# Editing a nanobody against a UPF0033 domain protein

The target is a bacterial UPF0033 domain-containing protein, possibly a single domain of it.

Target sequence: MKMSKQEIKKLDLRGEICPYPMLKTNEELDSNKDLNILEVMTDHSPALSTIPPQALKRGFEVEINEINNSEWKITLTKEIEGEKK

Starting nanobody: QVQLQESGGGLVQAGGSLRLSCAASGRTDDIKSMGWFRQAPGKEREFVAAILLKFGVTKYVDSVKGRFTISRDNSKNTVYLEMNSLKPEDTAVYYCGADNTNLIRPRGPYGVDYWGQGTQVTVSS

The site spans a helix (L48, P52, L56), strands (F60 to I64, E66, W72) and loops (G59 and a tail running from E79 to K85). The binder reaches it with CDR2 and CDR3. Numbering is sequential along each chain and follows no antibody scheme.

All structures and outcomes here are computed predictions, and binding was never measured. Each round edits the best binder so far, called the parent.

## CDR3 along the strand, CDR2 by the helix

Q: Round 1 combines N102L, L103F and P106S. Binder N102 pairs backbones with target I64, L103 lies along target E61 to E63, and P106 nestles among target L56, G59, F60, E61 and E79. What happens?

A: The variant scores below the parent. It has no reliable pose, and no single edit can be blamed.

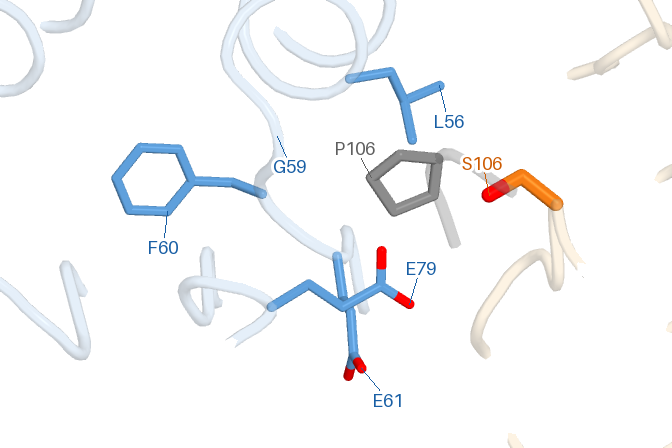
P106S, overlaid on the parent's pose, with the old side chain gray, the new one orange and target L56, G59, F60, E61 and E79 blue. Throughout, dashed lines are the polar contacts of just the one model drawn; the text counts only contacts that most of the models share.

Q: Round 2 pairs V57Q, at a valine resting on target P52, with P106Y, at that same proline. How does it fare?

A: The modelled interaction gets weaker. The binder's placement is uncertain, so contacts cannot explain why.

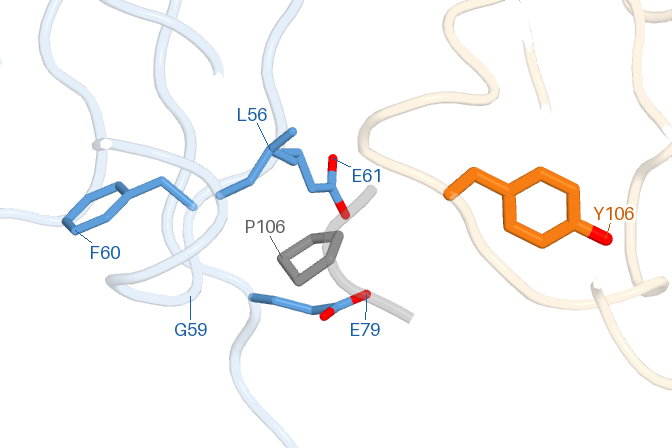
P106Y, overlaid on the parent's pose, near target L56, G59 to E61 and E79.

Q: Round 3 tries L103Y, replacing the leucine over target E61 to E63. What does a ring do here?

A: It scores below the parent, with no settled pose. A rigid aromatic side chain may fit poorly on this stretch of strand.

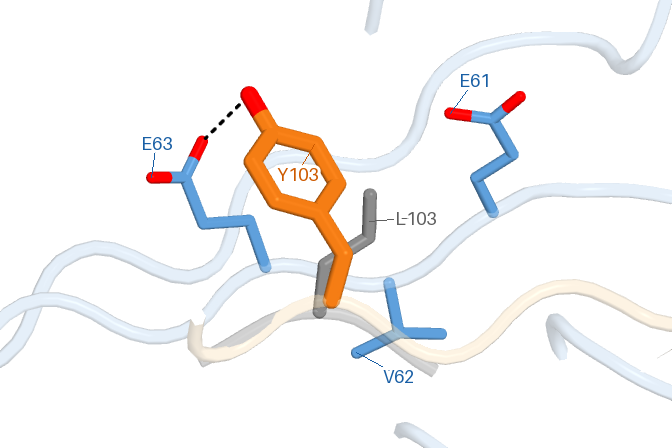
L103Y beside target E61, V62 and E63.

Q: Round 4 makes L52S, where the leucine only grazes target I64. What follows?

A: The modelled interaction weakens, and the pose becomes uncertain. So light a contact hardly explains this; the leucine may help shape CDR2.

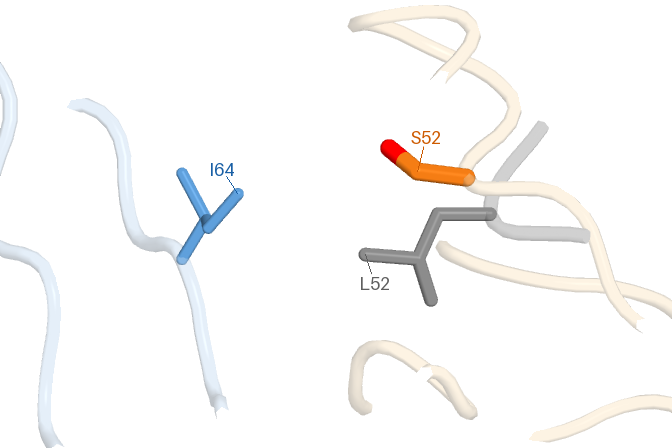
L52S near target I64.

Q: Round 5 joins V57G, opposite target P52, to P106S, by target L56 and G59 to E61. How do they compare with the parent?

A: They score below it, without a dependable pose. Lost nonpolar surface or looser loops could be responsible.

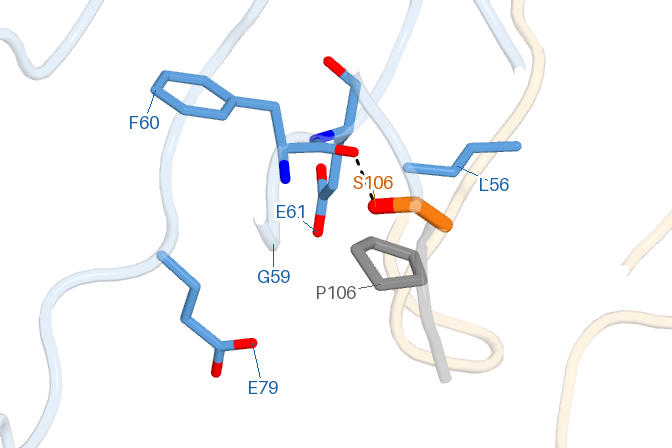
P106S near target L56, G59 to E61 and E79.

Q: Round 6 makes F55L and R107Y. Binder F55 covers target L48 and I64, while R107 forms salt bridges with target E79 and E81. What is the result?

A: The modelled interaction is weaker. No clear pose emerges, and this round alone cannot separate the edits.

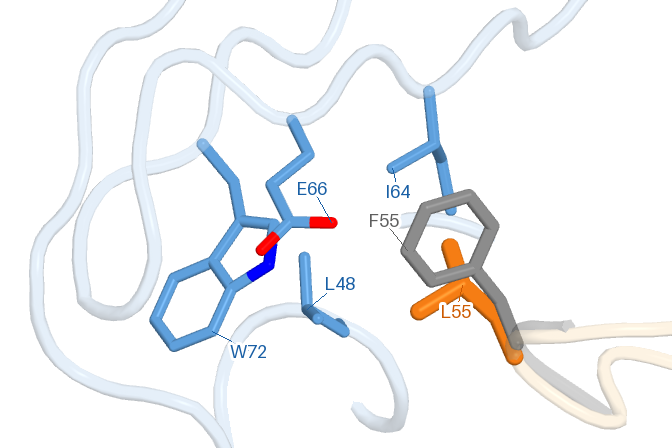
F55L, overlaid on the parent's pose, near target L48, I64, E66 and W72.

Q: Round 7 tries L103V and P106F, at residues that both touch target E61 and its neighbours. What happens?

A: The pair scores below the parent and cannot be placed reliably. Proline's backbone constraint may matter, but it is not tested alone.

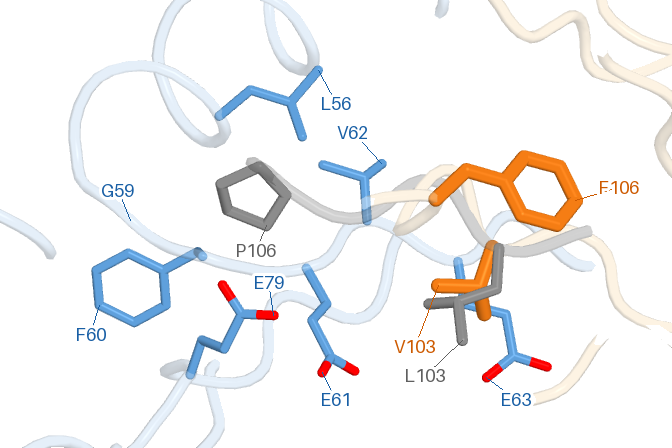
P106F and L103V, overlaid on the parent's pose, near target L56, G59 to E63 and E79.

Q: Round 8 combines K59R and I104G. Binder K59 brushes target L56, while I104 leans on L56 and pairs backbones with target V62. How does it fare?

A: The modelled interaction gets weaker, leaving the pose unresolved. Glycine has no side chain to cover L56 and may loosen the strand pairing.

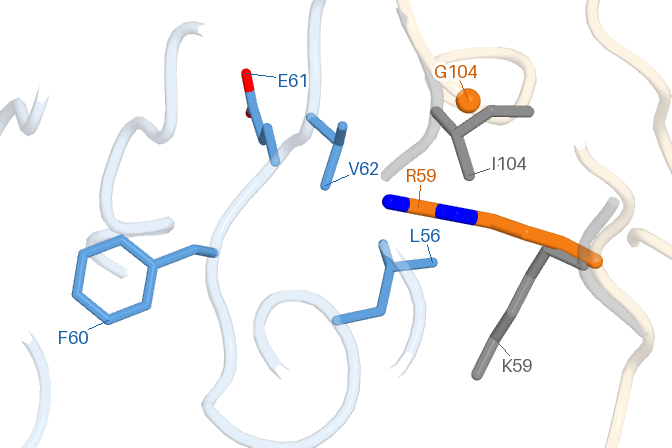
I104G and K59R, overlaid on the parent's pose, near target L56 and F60 to V62.

Q: Round 9 makes F55H, over target L48 and I64, and I104H, against target L56. What do histidines do?

A: They score below the parent, with no trustworthy pose. Polar rings plausibly suit these hydrophobic surfaces less well.

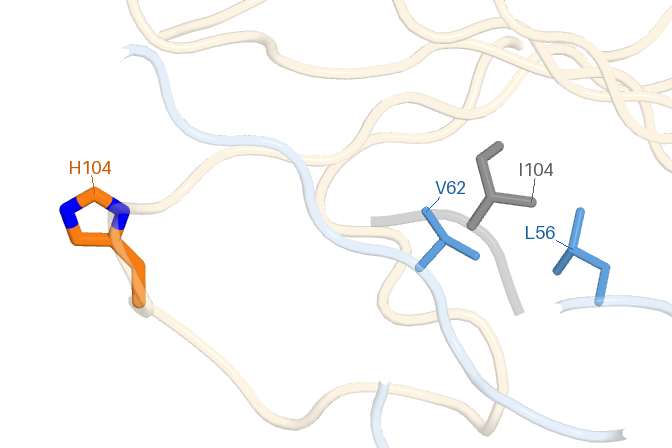
I104H, overlaid on the parent's pose, near target L56 and V62.

Q: Round 10 tries F55I, again at target L48 and I64, with R107P, at the arginine bridging target E79 and E81. What follows?

A: A weaker modelled interaction, with placement in doubt. The lost ring, lost charge or stiffer backbone could each contribute.

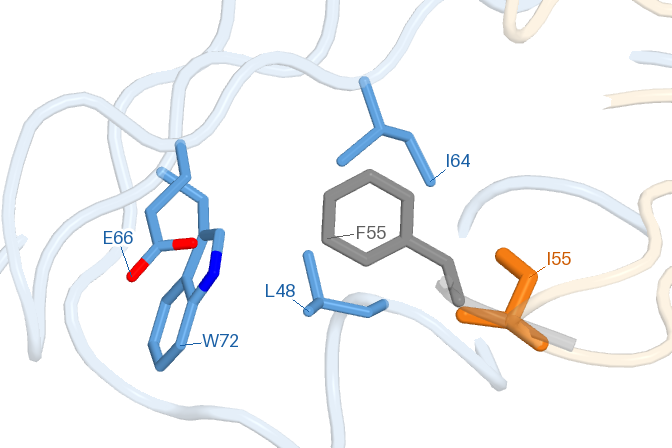
F55I near target L48, I64, E66 and W72.

Q: Round 11 makes K59Y and I104N, returning to the residues beside target L56. How does it compare?

A: It scores below the parent and finds no firm pose. Asparagine may be too polar for L56, though K59Y could share the cost.

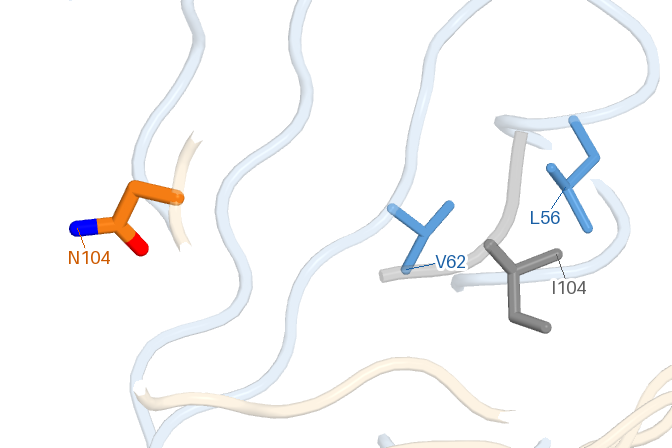
I104N, overlaid on the parent's pose, near target L56 and V62.

## The hydrophobic patch and the tail

Q: Round 12 pairs F55Y, on target L48 and I64, with R107Y, at the salt bridges to target E79 and E81. What happens?

A: The modelled interaction gets stronger, and both edits carry forward. Y55 keeps its partners and reaches target W72, while Y107 lies against target G59, E79, I80 and E81. Round 6 differs only in having leucine at 55, which suggests that this patch favors an aromatic ring.

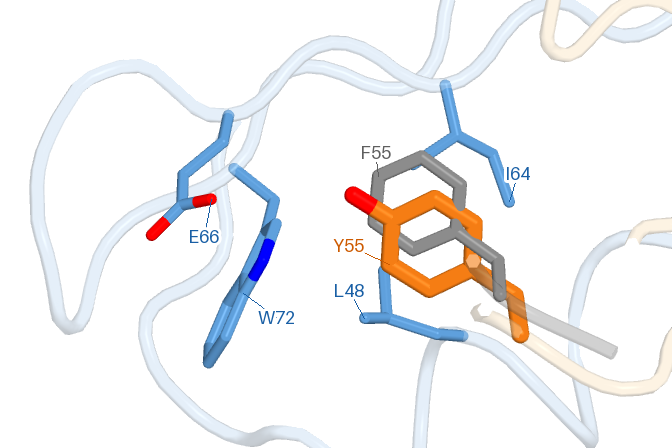
F55Y near target L48, I64, E66 and W72.

Q: Round 13 makes G108R and Y110I, where neither old residue steadily touches the target. What is the result?

A: The variant scores above the parent and replaces it. R108 forms a salt bridge and a backbone hydrogen bond with target E79 and touches E83; I110 makes no lasting contact. Binder R105 and Y107 add contacts with E79, while N102 loses packing against target I64. Charge pairing with the acidic tail is a likely reason, though I110 could act indirectly.

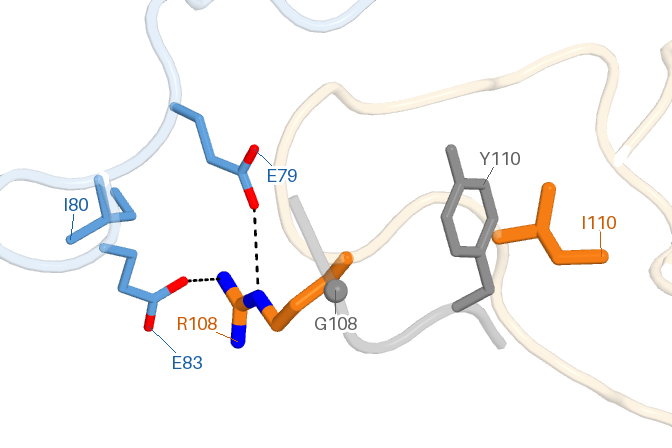
G108R and Y110I with target E79, I80 and E83.

Q: Round 14 tries P106T, at the proline between target L56, G59 to E61 and E79, plus R108Y, at the arginine on target E79 and E83. How does it fare?

A: It scores far below the parent. T106 contacts only E79, and Y108 merely skims target K84 and K85. Losing the proline's packing and the salt bridge together probably explains the drop.

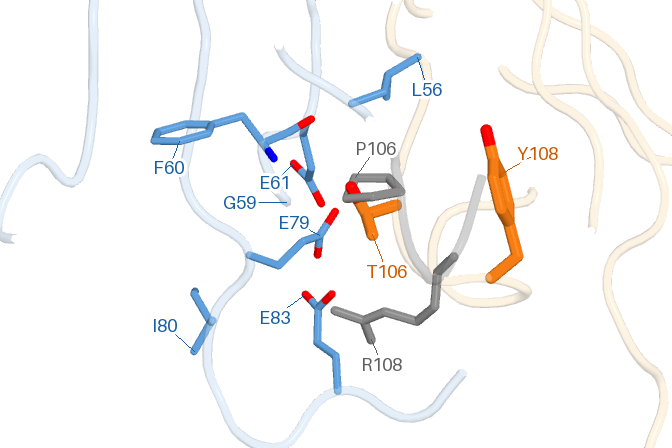
P106T and R108Y near target L56, G59 to E61, E79, I80 and E83.

## The strand's glutamates and their surroundings

Q: Round 15 makes R105N. The arginine touches target E61 and E79 and forms a salt bridge with E61. What follows?

A: The modelled interaction strengthens, so the edit stays. N105 rests on E61 and hydrogen-bonds to it. Binder Y107 gains packing on target I80, although Y107 and R108 lose their backbone hydrogen bonds to E79. A compact polar group may fit here better than a long charged one.

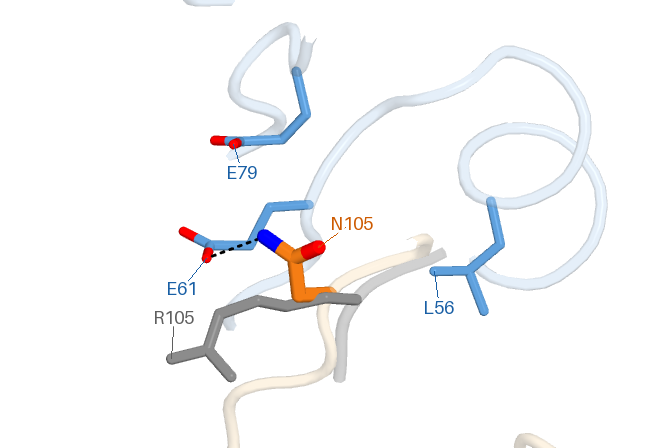
R105N near target L56, E61 and E79.

Q: Round 16 combines L103R, P109G and D113A. Binder L103 lies on target E61 and E63; the others have no steady contact. What happens?

A: This variant scores above the parent, and all three edits are kept. R103 retains the packing and adds salt bridges to both glutamates, while Y107 leaves target G59. Unlike the tyrosine of round 3, arginine offers a flexible stalk and an opposite charge. That plausibly helps, but its share is not isolated.

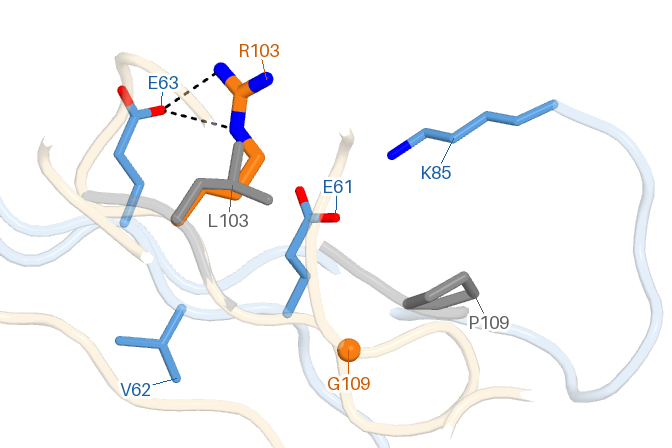
L103R and P109G with target E61, V62, E63 and K85.

Q: Round 17 tries Y55F, removing the hydroxyl from a ring that now touches target L48 and I64. How does it compare?

A: It scores about level, and the parent keeps Y55. F55 covers the same residues plus target W72. The hydroxyl seems dispensable, hinting that R107Y drove the gain in round 12.

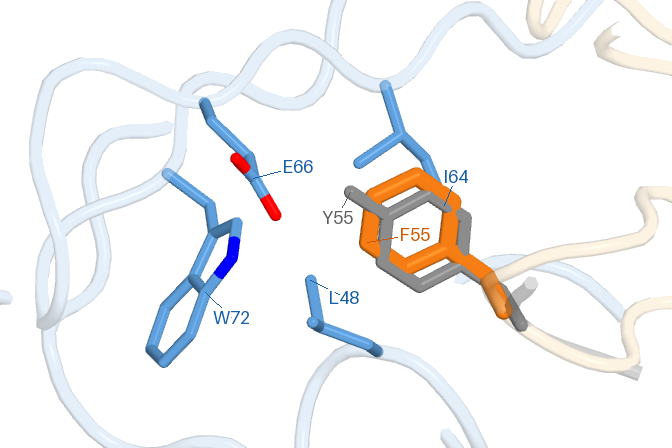
Y55F near target L48, I64, E66 and W72.

Q: Round 18 makes R108E. The arginine now bridges target E61 and E79 but also lies against the positive target K85. What does reversing the charge do?

A: The modelled interaction is essentially unchanged, and R108 stays. E108 only brushes target E83. Perhaps repulsion from K85 offsets the arginine's salt bridges.

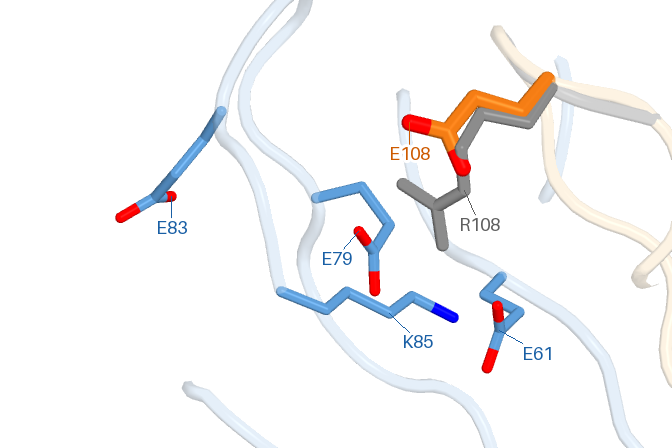
R108E near target E61, E79, E83 and K85.

Q: Round 19 combines R103I, Y107W and R108E. Binder R103 bridges target E61 and E63, Y107 covers target E79 to E81, and R108 bridges target E61 and E79. What is the result?

A: The modelled interaction gets much weaker. I103 keeps the packing without the salt bridges, W107 only grazes the target, and E108 has no stable contact. Binder N102 loses packing on target I64, and N105 and P106 lose their hydrogen bond and packing, respectively, with target E61. Since R108E alone changes little, R103I, Y107W or the combination is the likely cause.

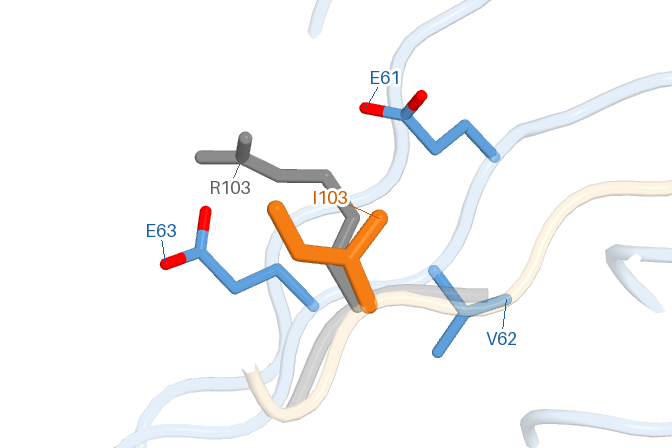
R103I beside target E61, V62 and E63.

## The whole interface

The best design comes from round 16 and carries F55Y, L103R, R105N, R107Y, G108R, P109G, Y110I and D113A. It scores far above the start, and its interface is predicted with confidence.

Final nanobody: QVQLQESGGGLVQAGGSLRLSCAASGRTDDIKSMGWFRQAPGKEREFVAAILLKYGVTKYVDSVKGRFTISRDNSKNTVYLEMNSLKPEDTAVYYCGADNTNRINPYRGIGVAYWGQGTQVTVSS

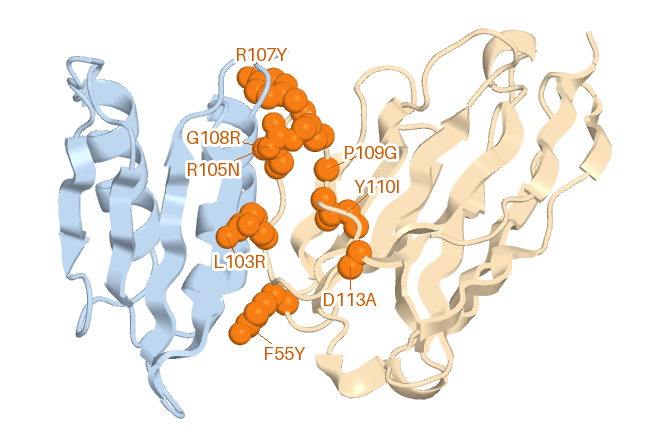
The final complex, with the target pale blue, the binder pale orange and side chains that differ from the start as orange spheres.

The predictions favor a CDR3 whose backbone at N102 and I104 pairs with target I64 and V62, with nonpolar I104 and P106 covering target L56. Facing the strand's glutamates, they favor arginine at binder 103 and a compact asparagine at 105. Tyrosine at 107 suits the target's tail, while charge at 108 matters little in the final setting.

In CDR2, the predictions favor phenylalanine or tyrosine at 55 over target L48 and I64, supported by K54 pairing with target E66 and V57 resting on target P52.

They argue against tyrosine at binder 103 and serine at 52. Replacing P106, making 104 tiny or polar, and putting leucine, isoleucine or histidine at 55 also look best avoided, although those edits appear only alongside others.